Mutations in a nanobody modelled against a Shewanella RelE/ParE family toxin

Target, a type II toxin-antitoxin system toxin: MIDLNTVISDVAIWTLEDIESFYTPYIGADRAADLTESLLRDTVSAIEEDPERYRFSARLADKGVRLRERITPDGQFTAIYDFDGETIEVLLFMSTKQDIESLLHRYMIVK

Starting nanobody: QVQLVETGGGLVQPGGSLRLSCAASGFSIRFQAMGWARQVPGKGLEWVSYIDVMVKTKYQDSVKGRFTISRDNAKSTVYLQMNSLKPEDTAVYYCATLRIISRNDITARSWGQGTQVTVSS

This is the structural model for those sequences.
Amino acid sequence: MIDLNTVISDVAIWTLEDIESFYTPYIGADRAADLTESLLRDTVSAIEEDPERYRFSARLADKGVRLRERITPDGQFTAIYDFDGETIEVLLFMSTKQDIESLLHRYMIVK
Amino acid sequence: QVQLVETGGGLVQPGGSLRLSCAASGFSIRFQAMGWARQVPGKGLEWVSYIDVMVKTKYQDSVKGRFTISRDNAKSTVYLQMNSLKPEDTAVYYCATLRIISRNDITARSWGQGTQVTVSS
Repeated sequence: MIDLNTVISDVAIWTLEDIESFYTPYIGADRAADLTESLLRDTVSAIEEDPERYRFSARLADKGVRLRERITPDGQFTAIYDFDGETIEVLLFMSTKQDIESLLHRYMIVK
Repeated sequence: QVQLVETGGGLVQPGGSLRLSCAASGFSIRFQAMGWARQVPGKGLEWVSYIDVMVKTKYQDSVKGRFTISRDNAKSTVYLQMNSLKPEDTAVYYCATLRIISRNDITARSWGQGTQVTVSS
């Protein structure tokens, strides 16, 4: 069995911090931290299950870049990553849509 | 400004316990792999344990079952619970943020100043 190694790039961390900062004034620091922590963990778990399951990004392929993308099940976020057969490198996170109202609605319902 | 501050070291008899704490400031540990290394007198620096963002843990064989690494992201703190301490565990213990490239390729990004652990009668 090949042990997979997952590296979280500085840019990925930076983009998680940006997402957290964006949501903090609307849902509070604790919930924003829970959001980004869950996003990271769920992303890494899904990619480690099958690193080759997710397609190469069409947006980046138009620029000659072969990186994979995973969209979260709720459609809110995209992770860009690379896999070289041994190492997963998570390169960035981004919102697939800037929809503050949808996320506030979700967290207020849970509350 | 990234800072890591270790506390909880001291003198303890064999079989005793200590809990080391590593308080982080200037960055969020939530997105970092974290670990402990130790400088044993007369020997080089060696890795002791690490914990990644998925809370997966790894331990040096000599400490498995005796040491437990944990993290409290809300308090920006990493812990090393050390039980059944032996004289061989005597070292300066350092907390670090880590880049893990492979199971055998671990590099520290930032280090703390260290805390002395002495296990003797």

The site combined a helical face of the target with a strand and loops near its N-terminus. Target Ile13, Leu16, Leu40 and Val44 formed a hydrophobic surface, accompanied by acidic Asp3, Asp10, Glu20, Glu37 and Glu48 and by basic Arg41. The nanobody's CDR1 and CDR2 loops lay against the helices, and CDR3 reached the N-terminal segment.

All structures and binding effects described here were computed, and none was measured in a laboratory. Residues are numbered sequentially along each chain, without an antibody scheme. Each round mutated the working design, meaning the best nanobody up to that point.

1. Serine was put in place of Arg30 and isoleucine in place of Phe31 in CDR1, with alanine in place of Ile100 in CDR3. Arg30 had formed a salt bridge with target Glu20, Phe31 had rested against target Ile13, Leu16 and Leu40, and Ile100 had grazed the strand. The variant was flagged as probably far looser in predicted binding and was dropped. No reliable pose emerged, plausibly because a charge pair and an aromatic anchor were removed together.

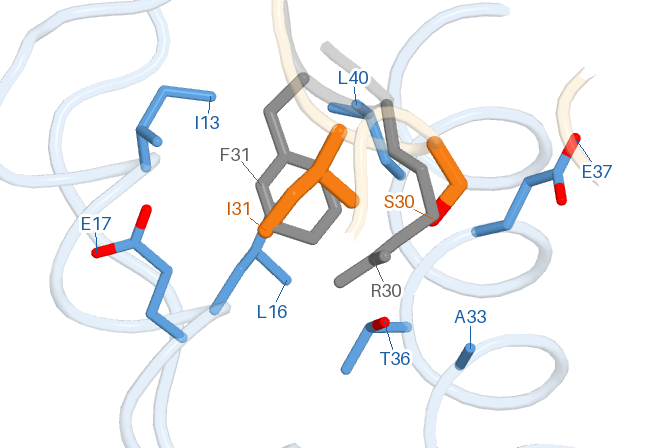
Ile31 and Ser30 near target Ile13, Leu16, Glu37 and Leu40, with old side chains gray, new ones orange and target residues blue. Each close-up shows one of several predicted models, with close polar atoms joined by dashes; the text follows the consensus of the predictions, so the two can differ.

2. CDR2 received isoleucine in place of Met54, which had contacted target Arg41, Val44 and Ser45, and aspartate in place of Val55, which had brushed Arg41. In their presence, predicted binding appeared enhanced, and both were kept. The pose shifted: Ile54 met target Ile8, Leu40, Arg41 and Val44, while Asp55 formed a salt bridge with Arg41. Hydrophobic fit and charge pairing may each have contributed.

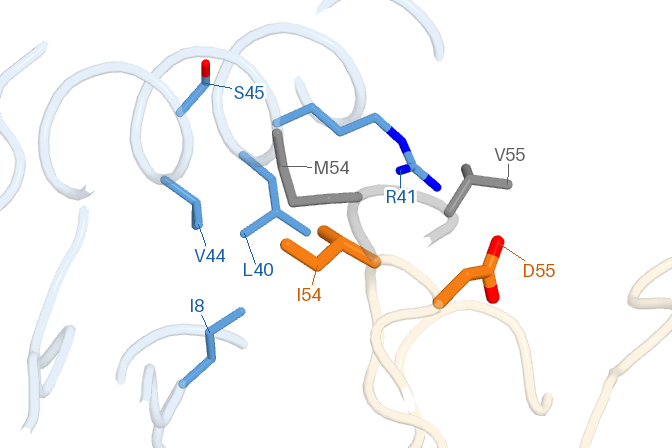
Ile54 and Asp55 near target Ile8, Leu40, Arg41 and Val44.

3. CDR3 received valine in place of Ile106, which had leaned on target Val7. With this mutation, the model suggested, the binder might well bind less avidly, so Ile106 stayed. Valine held no lasting contact, probably being too short to reach the strand.

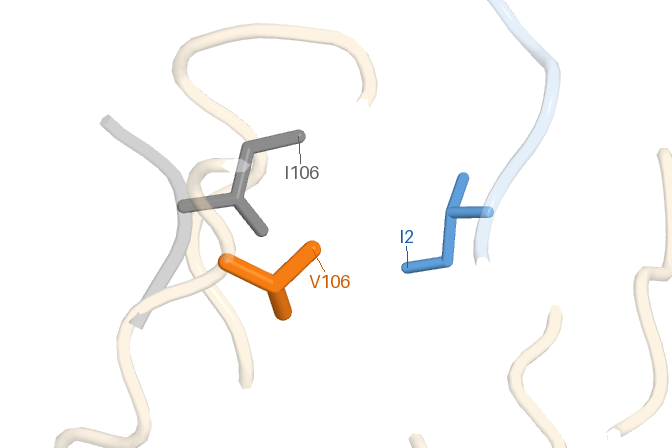
Val106 and target Ile2, with the old binder laid onto the new pose.

4. Tyrosine went in place of Gln32 in CDR1, with lysine in place of Arg99 and tyrosine in place of Ile101 in CDR3. Gln32 had lacked a stable contact, Arg99 had skimmed target Asp10, and Ile101 had skimmed target Ser9 and Glu89. Here the mutations raised predicted binding, and all were carried forward. In a shifted pose, Tyr32 covered target Ile13, Tyr101 lay on target Val7 and made a backbone hydrogen bond to target Thr87, and Lys99 still only brushed Asp10. The rings plausibly buried more hydrophobic surface, though no mutation was isolated.

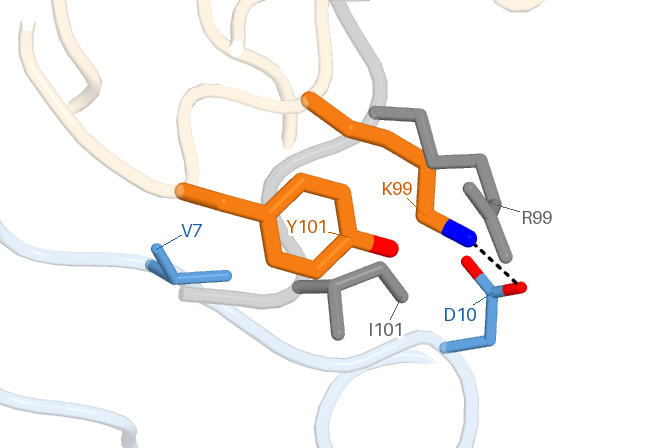
Tyr101 and Lys99 near target Val7 and Asp10, with the old binder laid onto the new pose.

5. Tryptophan was put in place of Phe31, which had occupied the surface around target Leu16, and proline in place of CDR2 Val53, which had contacted target Ile8, Leu40 and Val44 and made a backbone hydrogen bond to Arg41. As a result, much predicted affinity was lost, and the pair was discarded. Trp31 kept the old contacts, but Pro53 only grazed Leu40, and binder Arg30 lost its hydrogen bonds to target Ala33 and Thr36. The larger ring may have displaced CDR1, or proline may have distorted CDR2.

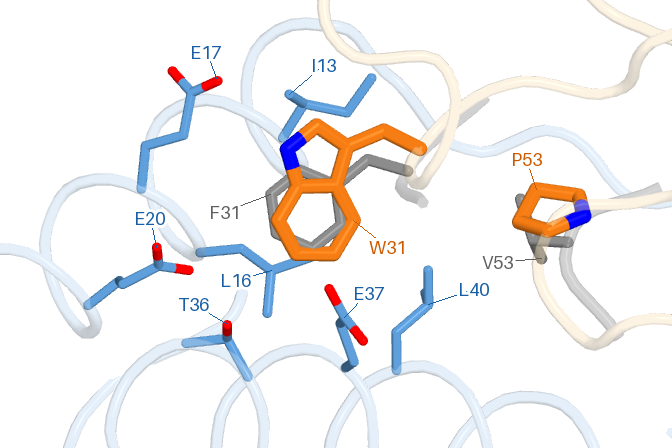
Trp31 and Pro53 near target Ile13, Leu16, Thr36 and Leu40.

6. Lysine went in place of CDR2 Asp52, which had sat near the like-charged target Glu48, and asparagine in place of CDR3 Arg109, which had paired with target Asp10. This variant was predicted to bind less strongly and was set aside. Lys52 formed a salt bridge with Glu48, while Asn109 lost touch with the target and binder Tyr101 lost its bond to target Thr87. The new charge pair did not secure a net gain, and the cause of the decline remained unresolved.

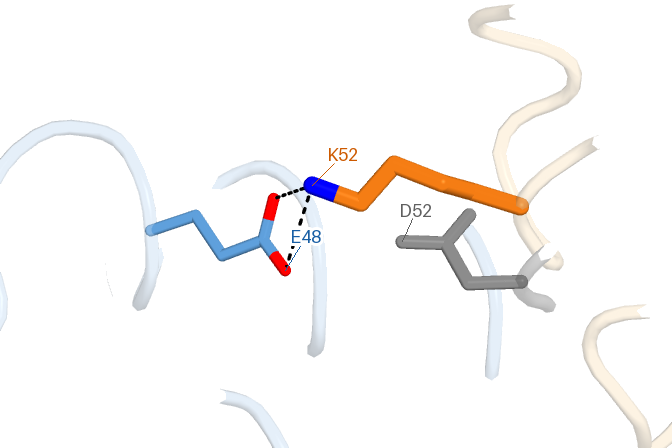
Lys52 and target Glu48.

7. CDR3 received valine in place of Ile100, which had lightly touched target Thr6 and Val7. The variant was flagged as probably tighter in predicted binding and became the working design. Val100 made similarly faint contacts, now including target Asn5, which did little to explain the gain.

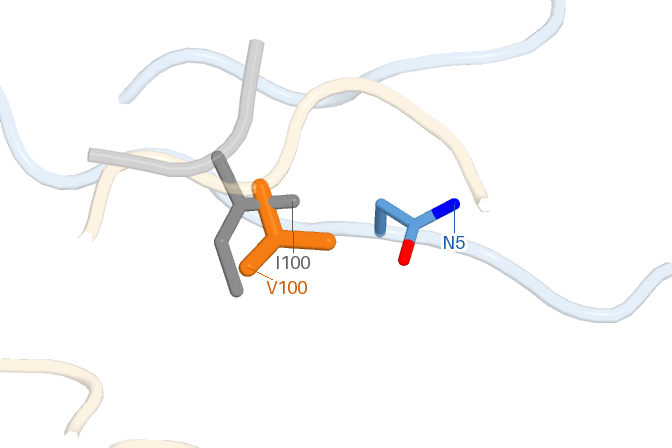
Val100 and target Asn5.

8. CDR2 received asparagine in place of Lys56, which had formed a salt bridge with target Glu48 and a hydrogen bond to the backbone of target Leu4. In its presence, predicted binding appeared greatly diminished, so lysine was retained. Asn56 kept neither interaction, suggesting that the position needed both reach and positive charge.

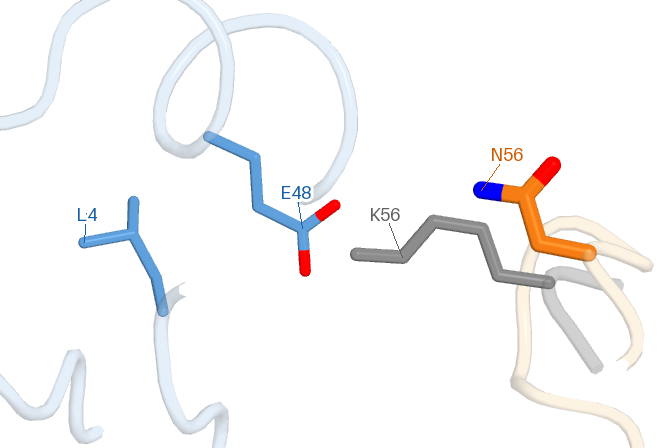
Asn56 with target Leu4 and Glu48.

9. Glutamine was put in place of Ile54, which had nestled against target Arg41 and Val44. The binder might well bind far less avidly with it, according to the prediction, and Ile54 remained. Gln54 kept both contacts and hydrogen bonded to the Arg41 backbone, but that bond probably could not repay the cost of placing a polar amide against a hydrophobic surface.

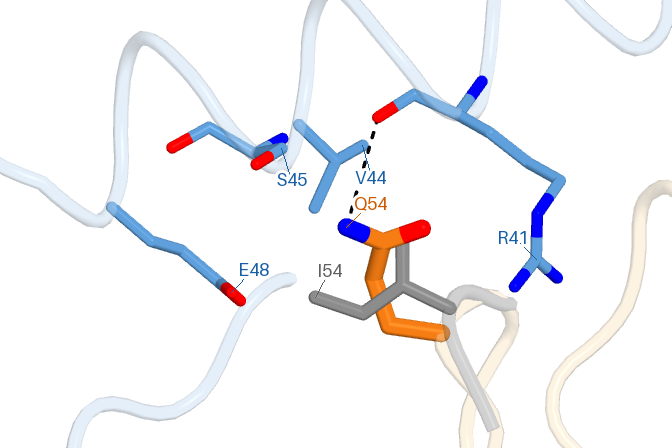
Gln54 near target Arg41, Val44, Ser45 and Glu48.

10. Asparagine went in place of Phe31, proline in place of Asp55, and arginine in place of CDR3 Ser102. Phe31 had covered the hydrophobic surface, Asp55 had paired with target Arg41, and Ser102 had grazed target Asn5 and Glu86. Here the mutations sharply lowered predicted binding and were rejected. The complex could not be modelled with confidence. Losing the ring and the salt bridge was a plausible cause, although the effects could not be separated.

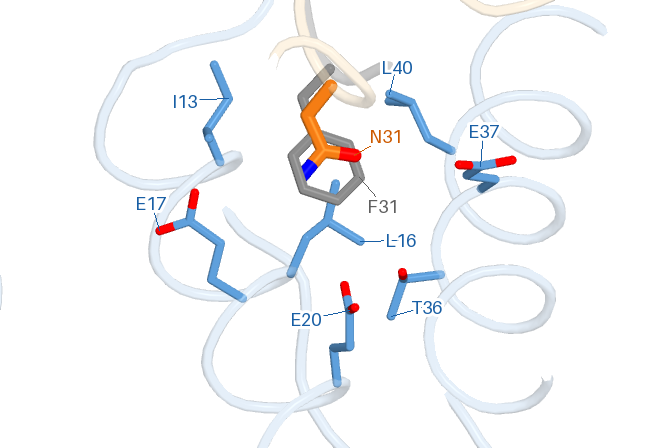
Asn31 near target Ile13, Leu16, Thr36 and Leu40.

11. Asparagine was put in place of CDR2 Lys58, which had paired with target Asp3, and glycine in place of Arg109, which had bonded to target Asp10 and the Ile8 backbone. As a result, predicted affinity was gained, and both mutations were adopted. Neither new residue held a contact, so the contacts did not account for the gain. In this model, however, binder Lys56 engaged Asp3 and binder Lys99 engaged Asp10 and Ile8, so the removed charges may have been redundant.

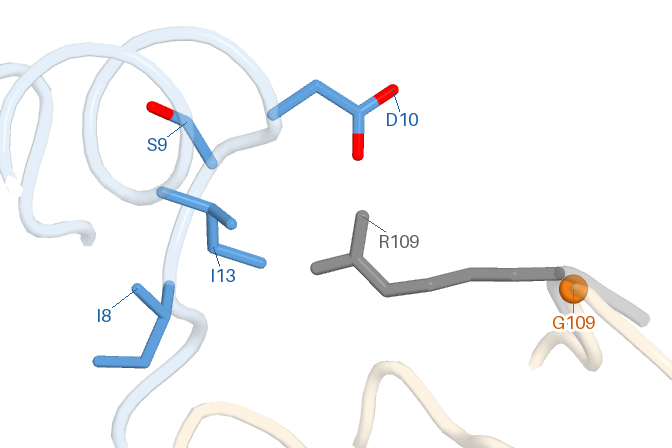
Gly109 with target Ile8, Ser9, Asp10 and Ile13.

12. Alanine went in place of Val53, which had contacted target Leu40, Arg41 and Val44, and leucine in place of Asn58, which had no lasting partner. The variant was computed to bind much less strongly and was dropped. Ala53 scarcely reached Leu40, Leu58 found no partner, and binder Lys56 and framework Asn73 lost hydrogen bonds to target Leu4 and Glu37, respectively. As with proline, lost packing at position 53 was a likely contributor.

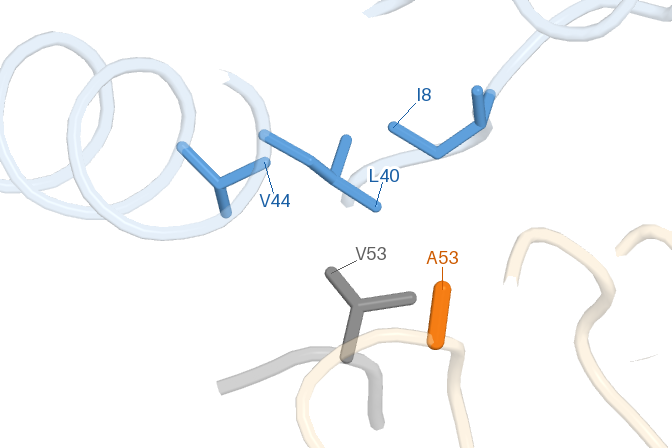
Ala53 near target Ile8, Leu40 and Val44.

13. Tyrosine was put in place of Arg30, valine in place of Tyr32, and histidine in place of Asn58. Arg30 had bonded to target Glu20, Ala33 and Thr36, Tyr32 had covered target Ile13, and Asn58 had stood free. The variant was flagged as probably far looser in predicted binding and was discarded. Its placement on the target was uncertain, perhaps because CDR1 had given up both a charge and its cover over Ile13.

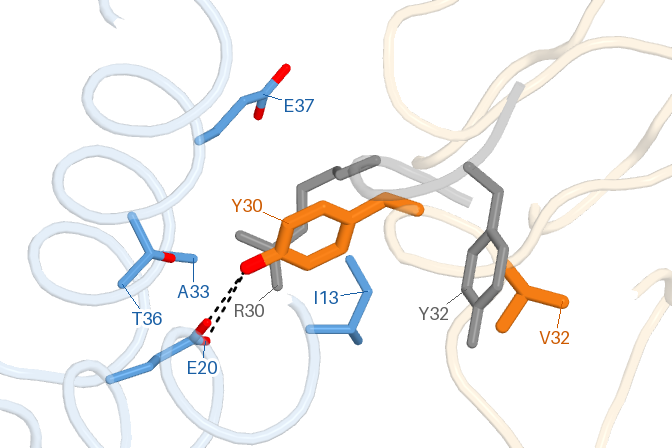
Tyr30 and Val32 near target Ile13, Glu20, Ala33 and Thr36.

14. Phenylalanine went in place of Ile54, the neighbor of target Arg41 and Val44. In its presence, modelled binding appeared greatly diminished, and isoleucine was kept. Phe54 touched the same residues, but binder Arg30 lost target Ala33 while gaining a salt bridge to Glu37, and binder Phe31 lost target Thr36. The ring was probably too bulky, disturbing CDR1 at a distance.

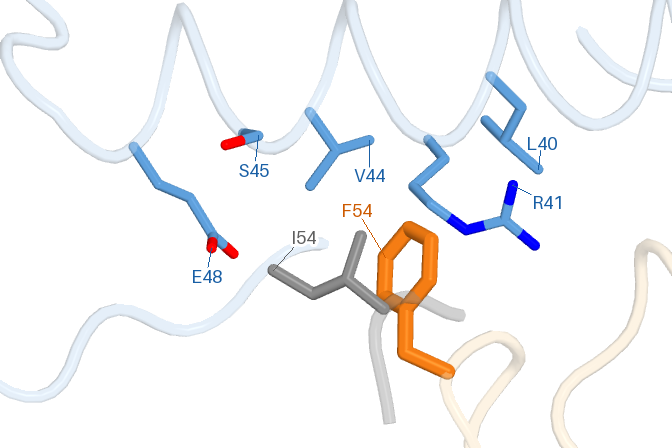
Phe54 near target Leu40, Arg41, Val44 and Ser45.

15. Aspartate was put in place of Arg30, which had paired with target Glu20 and lain along Ala33 and Glu37. With this mutation alone, the prediction indicated, the binder might well bind far less avidly, so Arg30 stayed. No dependable pose was found. A short acidic side chain would forfeit the salt bridge and likely repel both glutamates.

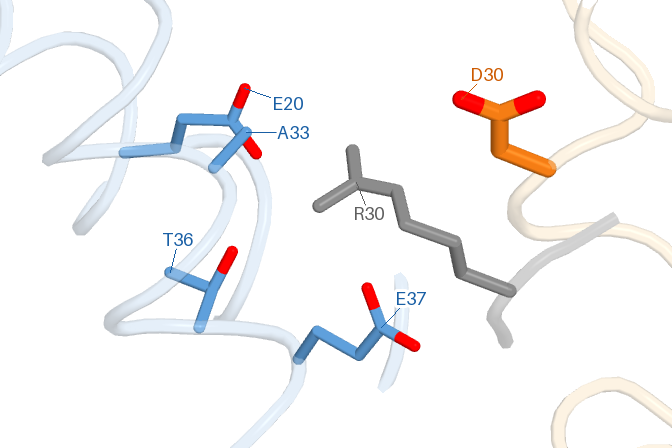
Asp30 with target Glu20, Ala33, Thr36 and Glu37.

16. Tyrosine went in place of Asp52, still close to target Glu48, and valine in place of Ile54, which had contacted target Arg41 and Val44. Here the mutations lowered predicted binding and were not kept. Tyr52 hydrogen bonded to target Asn5, but Val54 no longer reached Arg41, and binder Val53 lost Val44. Thinner packing on the helix may have outweighed the new bond.

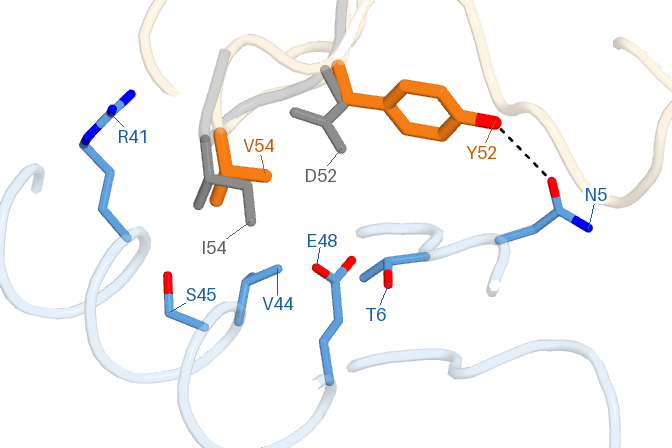
Val54 and Tyr52 near target Asn5, Arg41, Val44 and Glu48.

17. Tryptophan was put in place of Asp55, the partner of target Arg41, and asparagine in place of Val100, which had skimmed the target strand. As a result, a large amount of predicted affinity was lost, and both were rejected. Trp55 lay against Arg41 without a salt bridge, Asn100 grazed only target Val7, and binder Val53 and Lys56 lost hydrogen bonds. The missing charge pair probably contributed, though asparagine may have too.

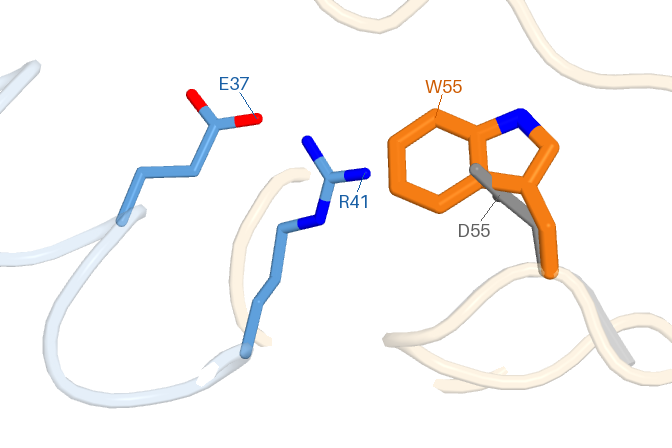
Trp55 with target Glu37 and Arg41.

18. Phenylalanine went in place of Tyr32, which had rested on target Ile13. The variant was predicted to bind about as strongly as the working design, which was left unchanged. Phe32 preserved the contact, suggesting that the hydroxyl group added little.

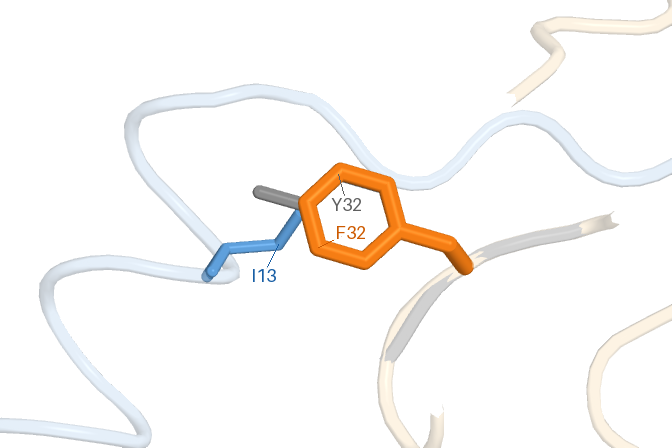
Phe32 and target Ile13.

19. Tryptophan was put in place of Tyr32, over target Ile13, and aspartate in place of CDR2 Tyr50, which had brushed target Asn5. The variant was flagged as probably far looser in predicted binding and was set aside. Trp32 still met Ile13, but Asp50 had no partner, binder Lys99 and Tyr101 left target Val7, and binder Lys56 lost target Leu4. Either the extra bulk or a new negative charge near this acidic target could have been responsible.

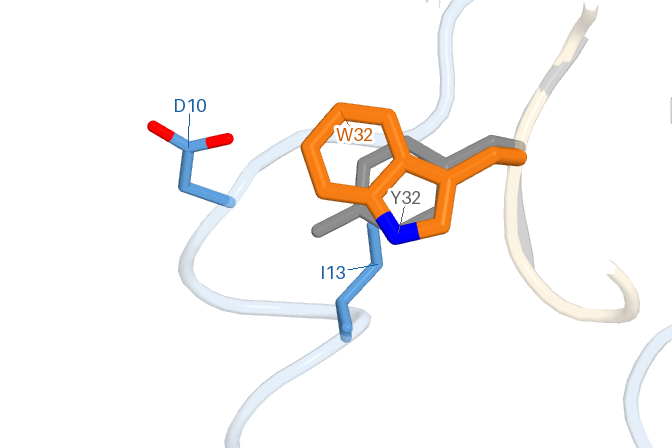
Trp32 with target Asp10 and Ile13.

The best design came from round 11 and carried Tyr32, Ile54, Asp55, Asn58, Lys99, Val100, Tyr101 and Gly109 as its mutations. Its interface was modelled with confidence, and its predicted binding was far better than that of the starting nanobody.

Final nanobody: QVQLVETGGGLVQPGGSLRLSCAASGFSIRFYAMGWARQVPGKGLEWVSYIDVIDKTNYQDSVKGRFTISRDNAKSTVYLQMNSLKPEDTAVYYCATLKVYSRNDITAGSWGQGTQVTVSS

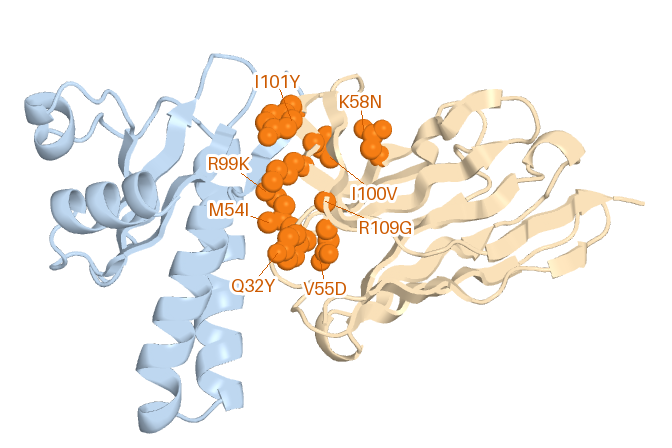
The whole final complex, with the target pale blue, the binder pale orange and side chains that differ from the start as orange spheres.

The predictions favored a binder with closely fitted hydrophobic side chains, bordered by complementary charges. In CDR1, this meant arginine at position 30 for target Glu20, phenylalanine at 31 over target Ile13, Leu16 and Leu40, and tyrosine or phenylalanine at 32 over Ile13. In CDR2, it meant valine at 53 and isoleucine at 54 against the helix bearing target Val44, aspartate at 55 for target Arg41, and lysine at 56 for target Asp3 and Glu48. In CDR3, the favored design had Lys99 paired with target Asp10, Tyr101 on target Val7, valine at 100 and isoleucine at 106.

The clearest changes to avoid, each tested alone, were an acidic residue at 30, a polar or aromatic one at 54, and a short neutral one at 56. Replacing Phe31 or Val53 was also disfavored, though only ever in combination with other mutations. Salt bridges were not equally valuable in the predictions: those from positions 58 and 109 were dispensable, and adding one at 52 did not ensure a gain.